Mutating a minibinder against the sulfur carrier protein ThiS

The binder covered a largely hydrophobic stretch of beta sheet on ThiS from Heliobacteriaceae, along with its acidic edge and the glycine-rich tail leading away from it. Nothing was measured at the bench: all structures and outcomes described here were computed.

Target sequence: MTVTINGEQVEVATGTTLISYLKEKELPMEGLIIEYNGTIIYQDDWEKIEFIEGDKIEILTFVGGG

Starting binder, the first lead: SSLKERLLRTVEAFAKEVRKVGRRRGVDISVYEELVEELEEELSGISDDDKEAAKEIIERVAEKYEERLKKTDPFLQALYQTFLDQAFEIIRAN

This is the structural model for those sequences.
Amino acid sequence: MTVTINGEQVEVATGTTLISYLKEKELPMEGLIIEYNGTIIYQDDWEKIEFIEGDKIEILTFVGGG
Amino acid sequence: SSLKERLLRTVEAFAKEVRKVGRRRGVDISVYEELVEELEEELSGISDDDKEAAKEIIERVAEKYEERLKKTDPFLQALYQTFLDQAFEIIRAN
């Protein structure tokens, strides 16, 4: 199925969760900012997200100087 | 590296990400640029490891811009909160 991540179309397997995607891409959990379909979602909600066709996700990791 | 150096690097990292996100999302970032400029100016003037001065500056500047920041892009607001959390952690841990 196709989702949009940071403005680019991405093919993901049916059943892919936000958490499984983050782990697959080896993205750190610290400093992570995620918008899911126009709503900022926080760590407690990340585990609840299973991707569906046409989902729009914005992902950014911010790690400051030390 | 000193507290001052760590904070200034964090402010610079925040500014770079705000500009990148603003371009990608097509949103106005002027309030963030004003805030960054003020933080850079004031933090540059403190002693290298003055935790109380650093804390006072960040709290005061955050308060000054609070009402304008609430009206900005929600993703930028989340980035800003992450920046603040990290800046205060740097102060607390130093």

The 94-residue binder met this surface with helices 1 and 4, whose side chains surrounded the target's F62 and lay across its I33, I40 and L60. Each round tested mutations on the current lead, the best design up to that point. Mutated positions always belong to the binder.

The first round tried R9G in helix 1, where the arginine grazed the target's G65. In the R9G variant, the predicted interaction with the target was essentially preserved. Glycine kept the faint contact, suggesting that the long side chain added little. The lead retained R9.

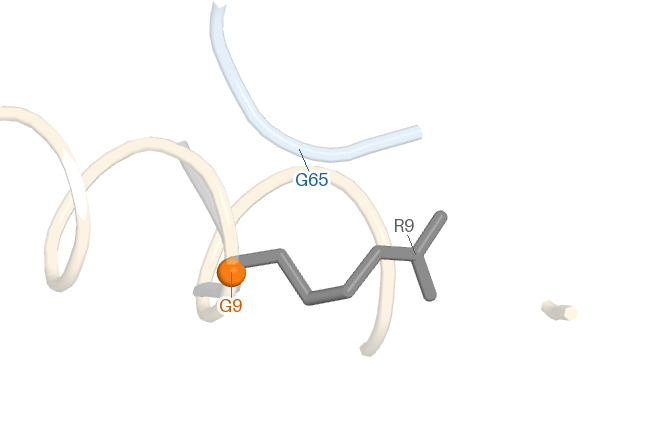
R9G beside G65, with the old side chain in gray, the new in orange and target residues in blue. Dashes in these pictures mark polar contacts in a single prediction; the description keeps to bonds found in a majority of the models.

The next round combined R25A, F83L and I90A. R25 formed a salt bridge with the target's E35, F83 rested against F62, and I90 brushed G65. The predicted outcome for engagement of the target was a large loss, and the variant could not be placed reliably. Removing a charge pair while trimming hydrophobic side chains may have cost too much, though no single mutation could be blamed.

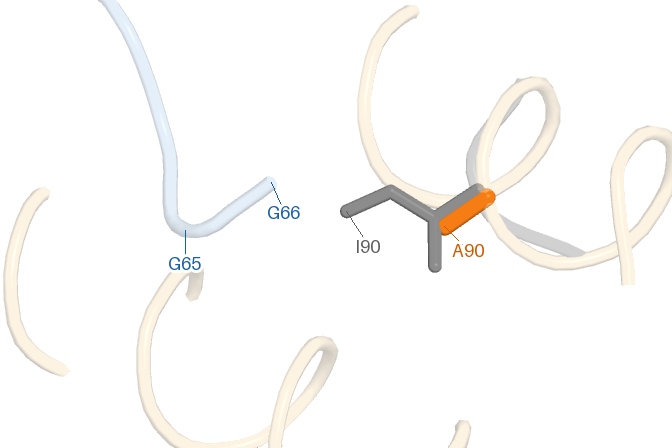
I90A near target G65 and G66, with the variant superimposed on the lead's pose.

E17P replaced a helix 1 glutamate that leaned on the target's F62. What it did to modelled binding was weaken it sharply. Proline only skimmed L60, and although R9 gained a backbone hydrogen bond to G65, the binder's T10 lost F62 and T82 lost G31. Lacking a backbone NH, proline probably distorted the helix.

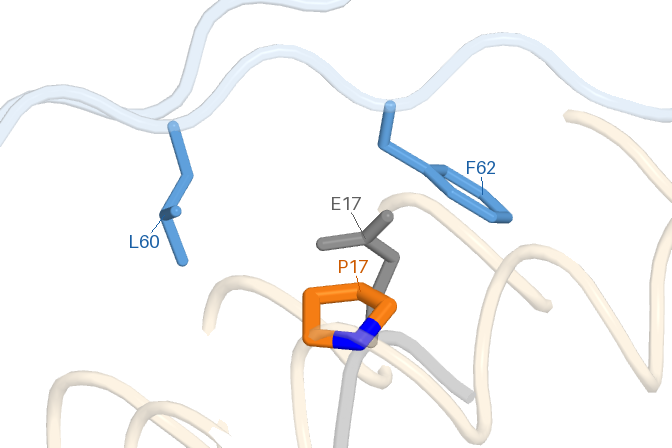
E17P with target L60 and F62.

L79S changed a helix 4 leucine nestled among the target's I33, L60 and F62. In this variant, the predicted interaction was greatly weakened, and no dependable binding mode emerged. A small, polar serine presumably left that hydrophobic patch unfilled.

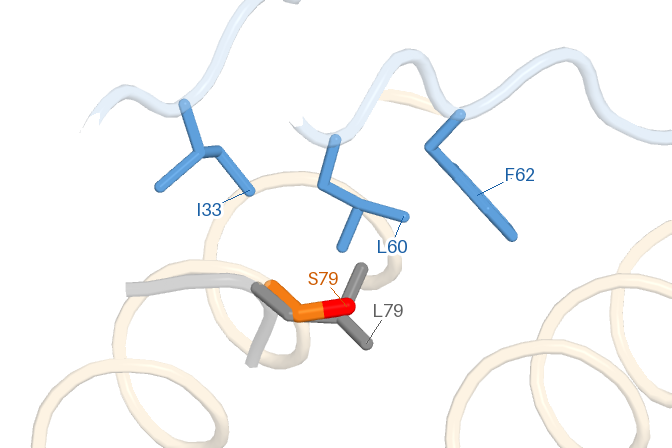
L79S with target I33, L60 and F62.

V18A, F75A and L79A came together. V18 had no lasting target contact, F75 spanned the target's I33, E35, I40, E58 and L60, and L79 sat alongside. The computed outcome was a heavy loss, with the binder's position left uncertain. The alanines likely stripped away much of the hydrophobic interface, although their effects were not separated.

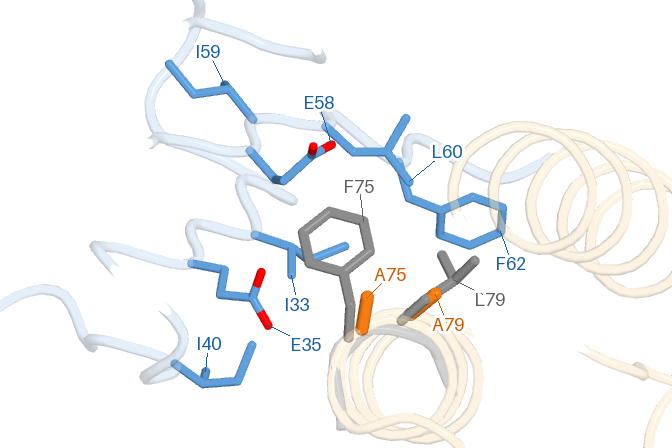
F75A and L79A, overlaid on the lead's pose, with target I33, L60, F62 and neighbors.

L79Y put a larger residue in place of the leucine touching the target's I33, L60 and F62. Its predicted effect was to weaken binding. Tyrosine kept L60 and reached V63 but left I33 and F62. Other contacts shifted, with the binder's V21 gaining L60 while A13 lost F62 and F75 lost I40. Together with L79S, this suggested a site sensitive to both size and polarity.

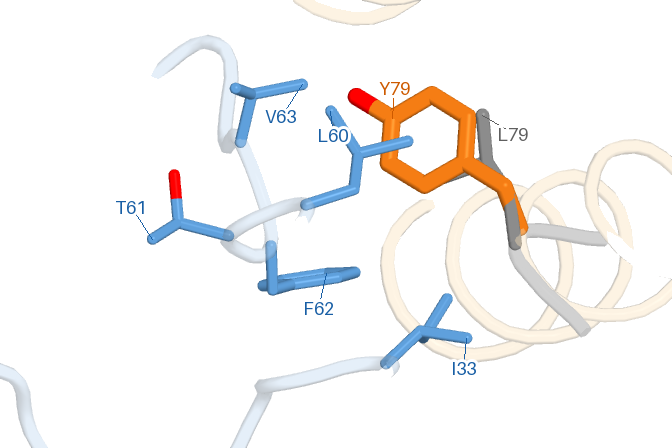
L79Y with target I33, L60, F62 and V63.

A13E, F14N and F75H followed. A13 and F14 flanked the target's F62, while F75 covered the sheet. In this variant, the modelled interaction was severely weakened, and no convincing complex formed. All three mutations added polarity at hydrophobic contacts, plausibly making them costlier to bury.

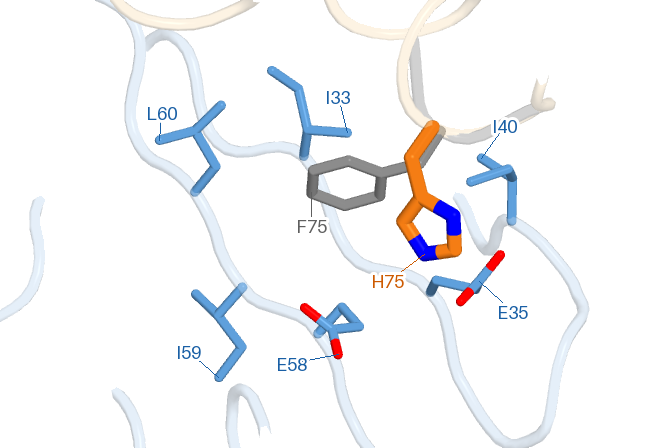
F75H, superimposed on the lead's pose, with target I33, E35, I40, E58 and L60.

I90K altered the helix 4 isoleucine that lightly touched the target's G65. The predicted outcome for engagement was an improvement, and the variant became the current lead. Lysine brushed G64, G65 and G66, and the binder's R9 settled against G65. A flexible, positive side chain may suit the tail's exposed carbonyls, though such faint contacts explain the gain only partly.

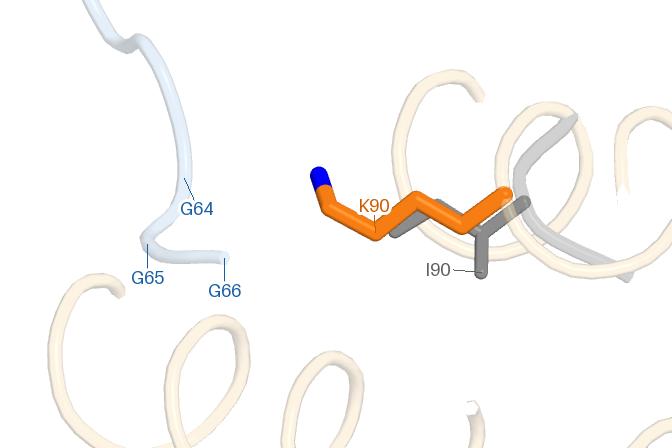
I90K beside target G64, G65 and G66.

The next round made A13I, R24F and K90S. A13 touched the target's F62, R24 paired with E58, and K90 skirted the tail. Together they weakened predicted binding considerably. I13 touched F62 and G64, F24 met E58 without a salt bridge, and S90 made no stable contact. The binder's E17 also lost F62, and L79 lost I33. Crowding and the missing positive charges could each have contributed.

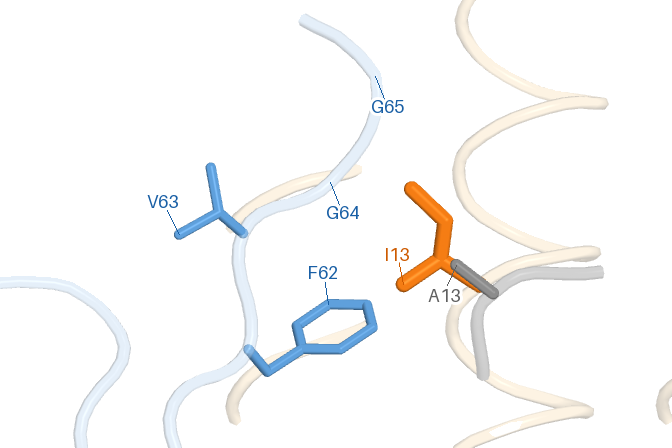
A13I with target F62 through G65.

P74V replaced a helix 4 proline that only just reached the target's I40. In the P74V variant, the computed interaction was strengthened, and it took over as the current lead. Valine made fuller contact with I40, probably extending the hydrophobic interface at its edge.

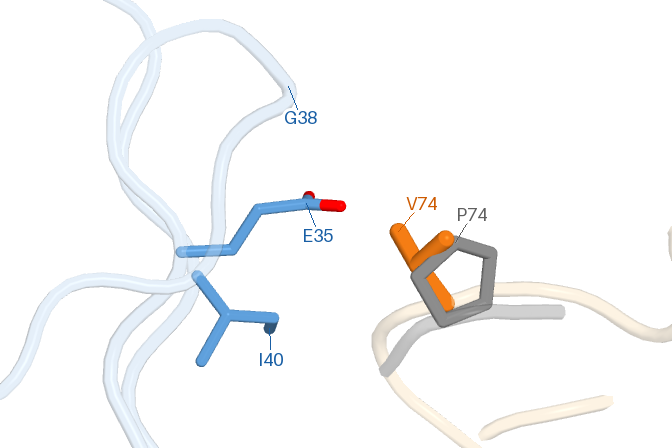
P74V with target E35, G38 and I40.

R6Q, R25K and F83M were then tested together. In the current lead, R6 lay against the target's G66, R25 bridged to E35 and E58, and F83 touched F62. The predicted outcome was an improvement, so all three were carried forward. Q6 grazed G65, K25 kept the E35 salt bridge and rested against E58, and M83 still met F62. The binder's F75 gained I59, although D73 came near the like-charged E35. Keeping charge at 25 and hydrophobicity at 83 may have allowed a better fit, but no mutation could be credited alone.

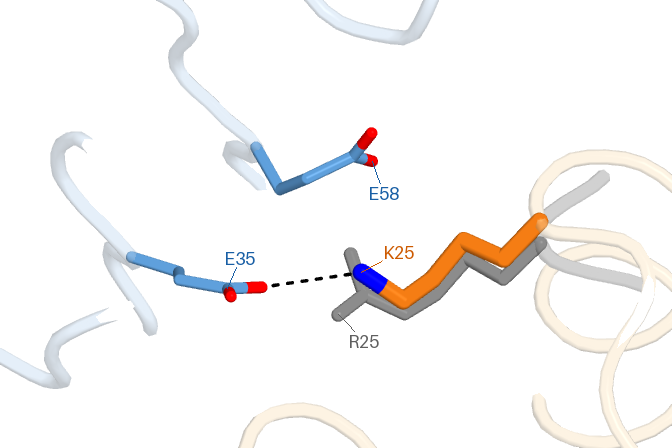
R25K with target E35 and E58.

T82F enlarged a helix 4 threonine lying against the target's I33 and F62. Its effect on modelled binding was to weaken it greatly. The ring kept both contacts and added G31, but the binder's Q86 lost its hydrogen bond to the F62 backbone, V74 lost I40, and T10 lost G64. The added bulk probably pushed neighboring residues off the target.

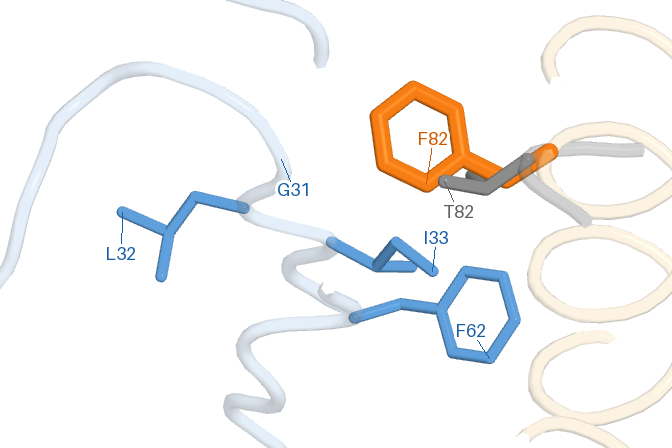
T82F with target G31, I33 and F62.

T10L, F75V and T82Y came next. T10 touched the target's F62 and G64, F75 covered I33, E35 and E58 through L60, and T82 met I33 and F62. In this variant, the predicted interaction was much weakened. L10 kept only F62, V75 kept only E35, and Y82 traded I33 for G31. Poor coverage at 75 and renewed crowding at 82 were both plausible causes.

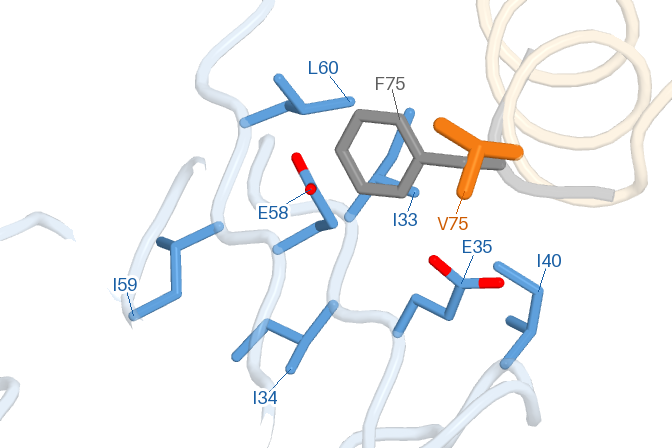
F75V with target I33, E35, E58, L60 and neighbors.

A78V changed a helix 4 alanine facing the target's I40. The computed outcome for engagement was a large loss. Valine touched both I33 and I40, but the binder's T82 lost I33 and F75 exchanged I59 for I40. The helix seemingly sat too close to the sheet here to accept a larger side chain.

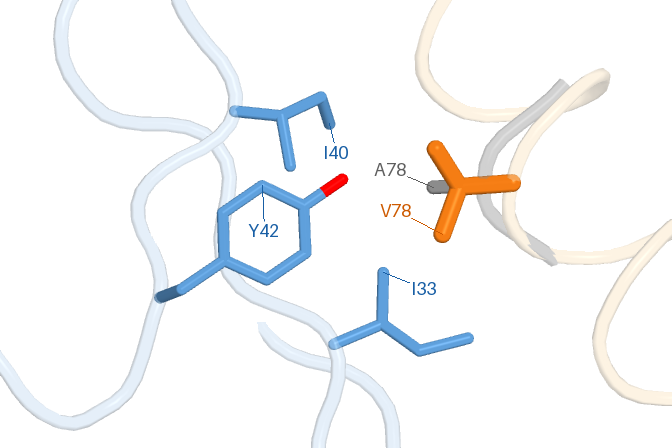
A78V with target I33, I40 and Y42.

F75L, A78I and L79M reworked the residues covering the sheet, where F75 reached from the target's I33 to L60, A78 met I40, and L79 met I33, L60 and F62. What they did to predicted binding was weaken it markedly. L75 gained I40 but lost I33 and I59, I78 shifted to I33, and M79 held only L60. The binder's T10 and A13 both left F62. All three replacements were hydrophobic, so shape was the likelier problem.

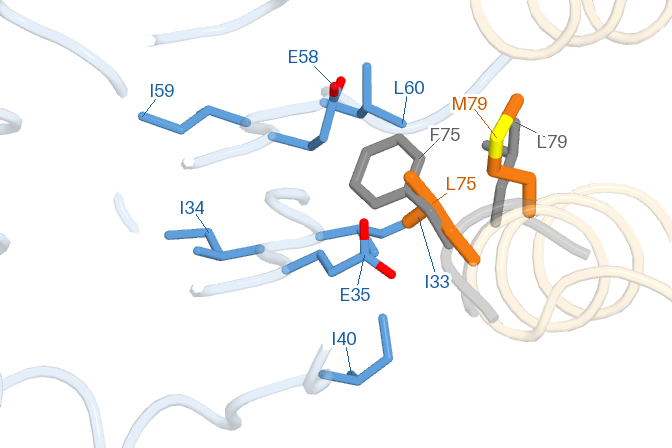
F75L and L79M with target I33, I40, L60 and neighbors.

Another round combined T10M, E17M and K90F. T10 touched the target's F62 and G64, E17 touched L60 and F62, and K90 by now donated a hydrogen bond to the G64 backbone. In this variant, the modelled interaction was substantially weakened. Both methionines kept their predecessors' contacts, while F90 had no lasting hold on the tail. The lost hydrogen bond may have mattered, but it was not tested alone.

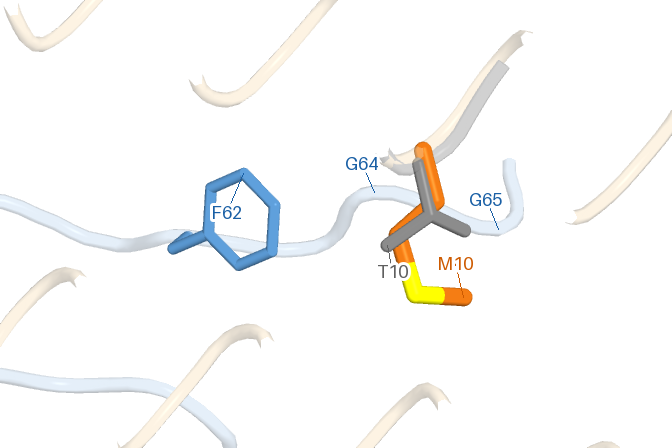
T10M with target F62, G64 and G65.

V74N, A78F and Q86E were also combined. V74 and A78 touched the target's I40, and Q86 hydrogen-bonded to the backbone of F62 and G64. The predicted outcome was a severe loss, with no trustworthy placement of the binder. Polarity at 74, bulk at 78 and glutamate's inability to donate hydrogen bonds could all have played a part.

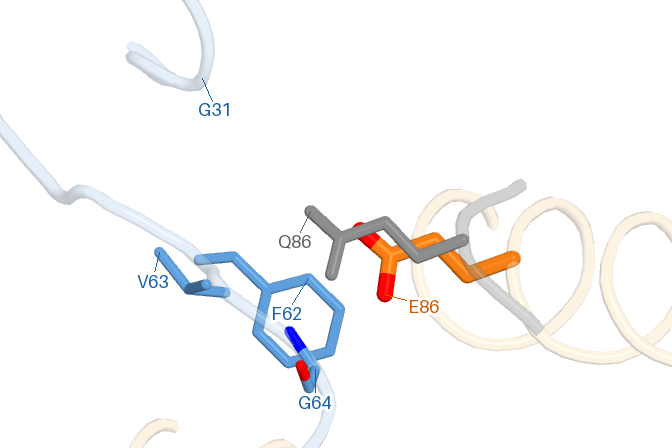
Q86E with target G31 and F62 through G64.

The best design overall carried R6Q, R25K, P74V, F83M and I90K. It was predicted to bind far better than the starting design, with a confidently modelled interface.

Final binder: SSLKEQLLRTVEAFAKEVRKVGRRKGVDISVYEELVEELEEELSGISDDDKEAAKEIIERVAEKYEERLKKTDVFLQALYQTMLDQAFEKIRAN

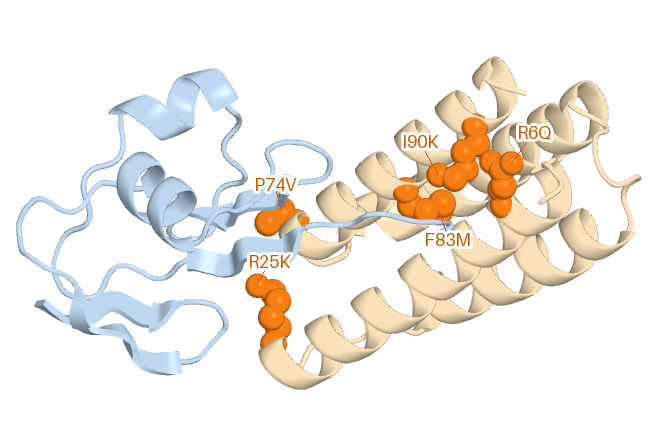
The final complex, with the target in pale blue, the binder in pale orange and side chains that differ from the start as orange spheres.

Against ThiS, the predictions favor a closely fitted hydrophobic center. The binder's F75 and L79 supply a broad ring and a medium aliphatic side chain over the target's I33 and L60, while V74 and a small A78 cover I40. The target's F62 is enclosed by the binder's T10, A13, F14, E17, L79, T82 and M83.

Around that center, they favor positive residues at binder positions 24 and 25, facing the target's E58 and E35, and hydrogen bond donors such as Q86 and K90 along the tail's backbone, though only K90 was supported by a single mutation. They disfavor proline at 17, extra bulk at 78 or 82, and small or polar replacements in the center. Even a mutation that gained a contact could lower predicted binding when its neighbors lost theirs.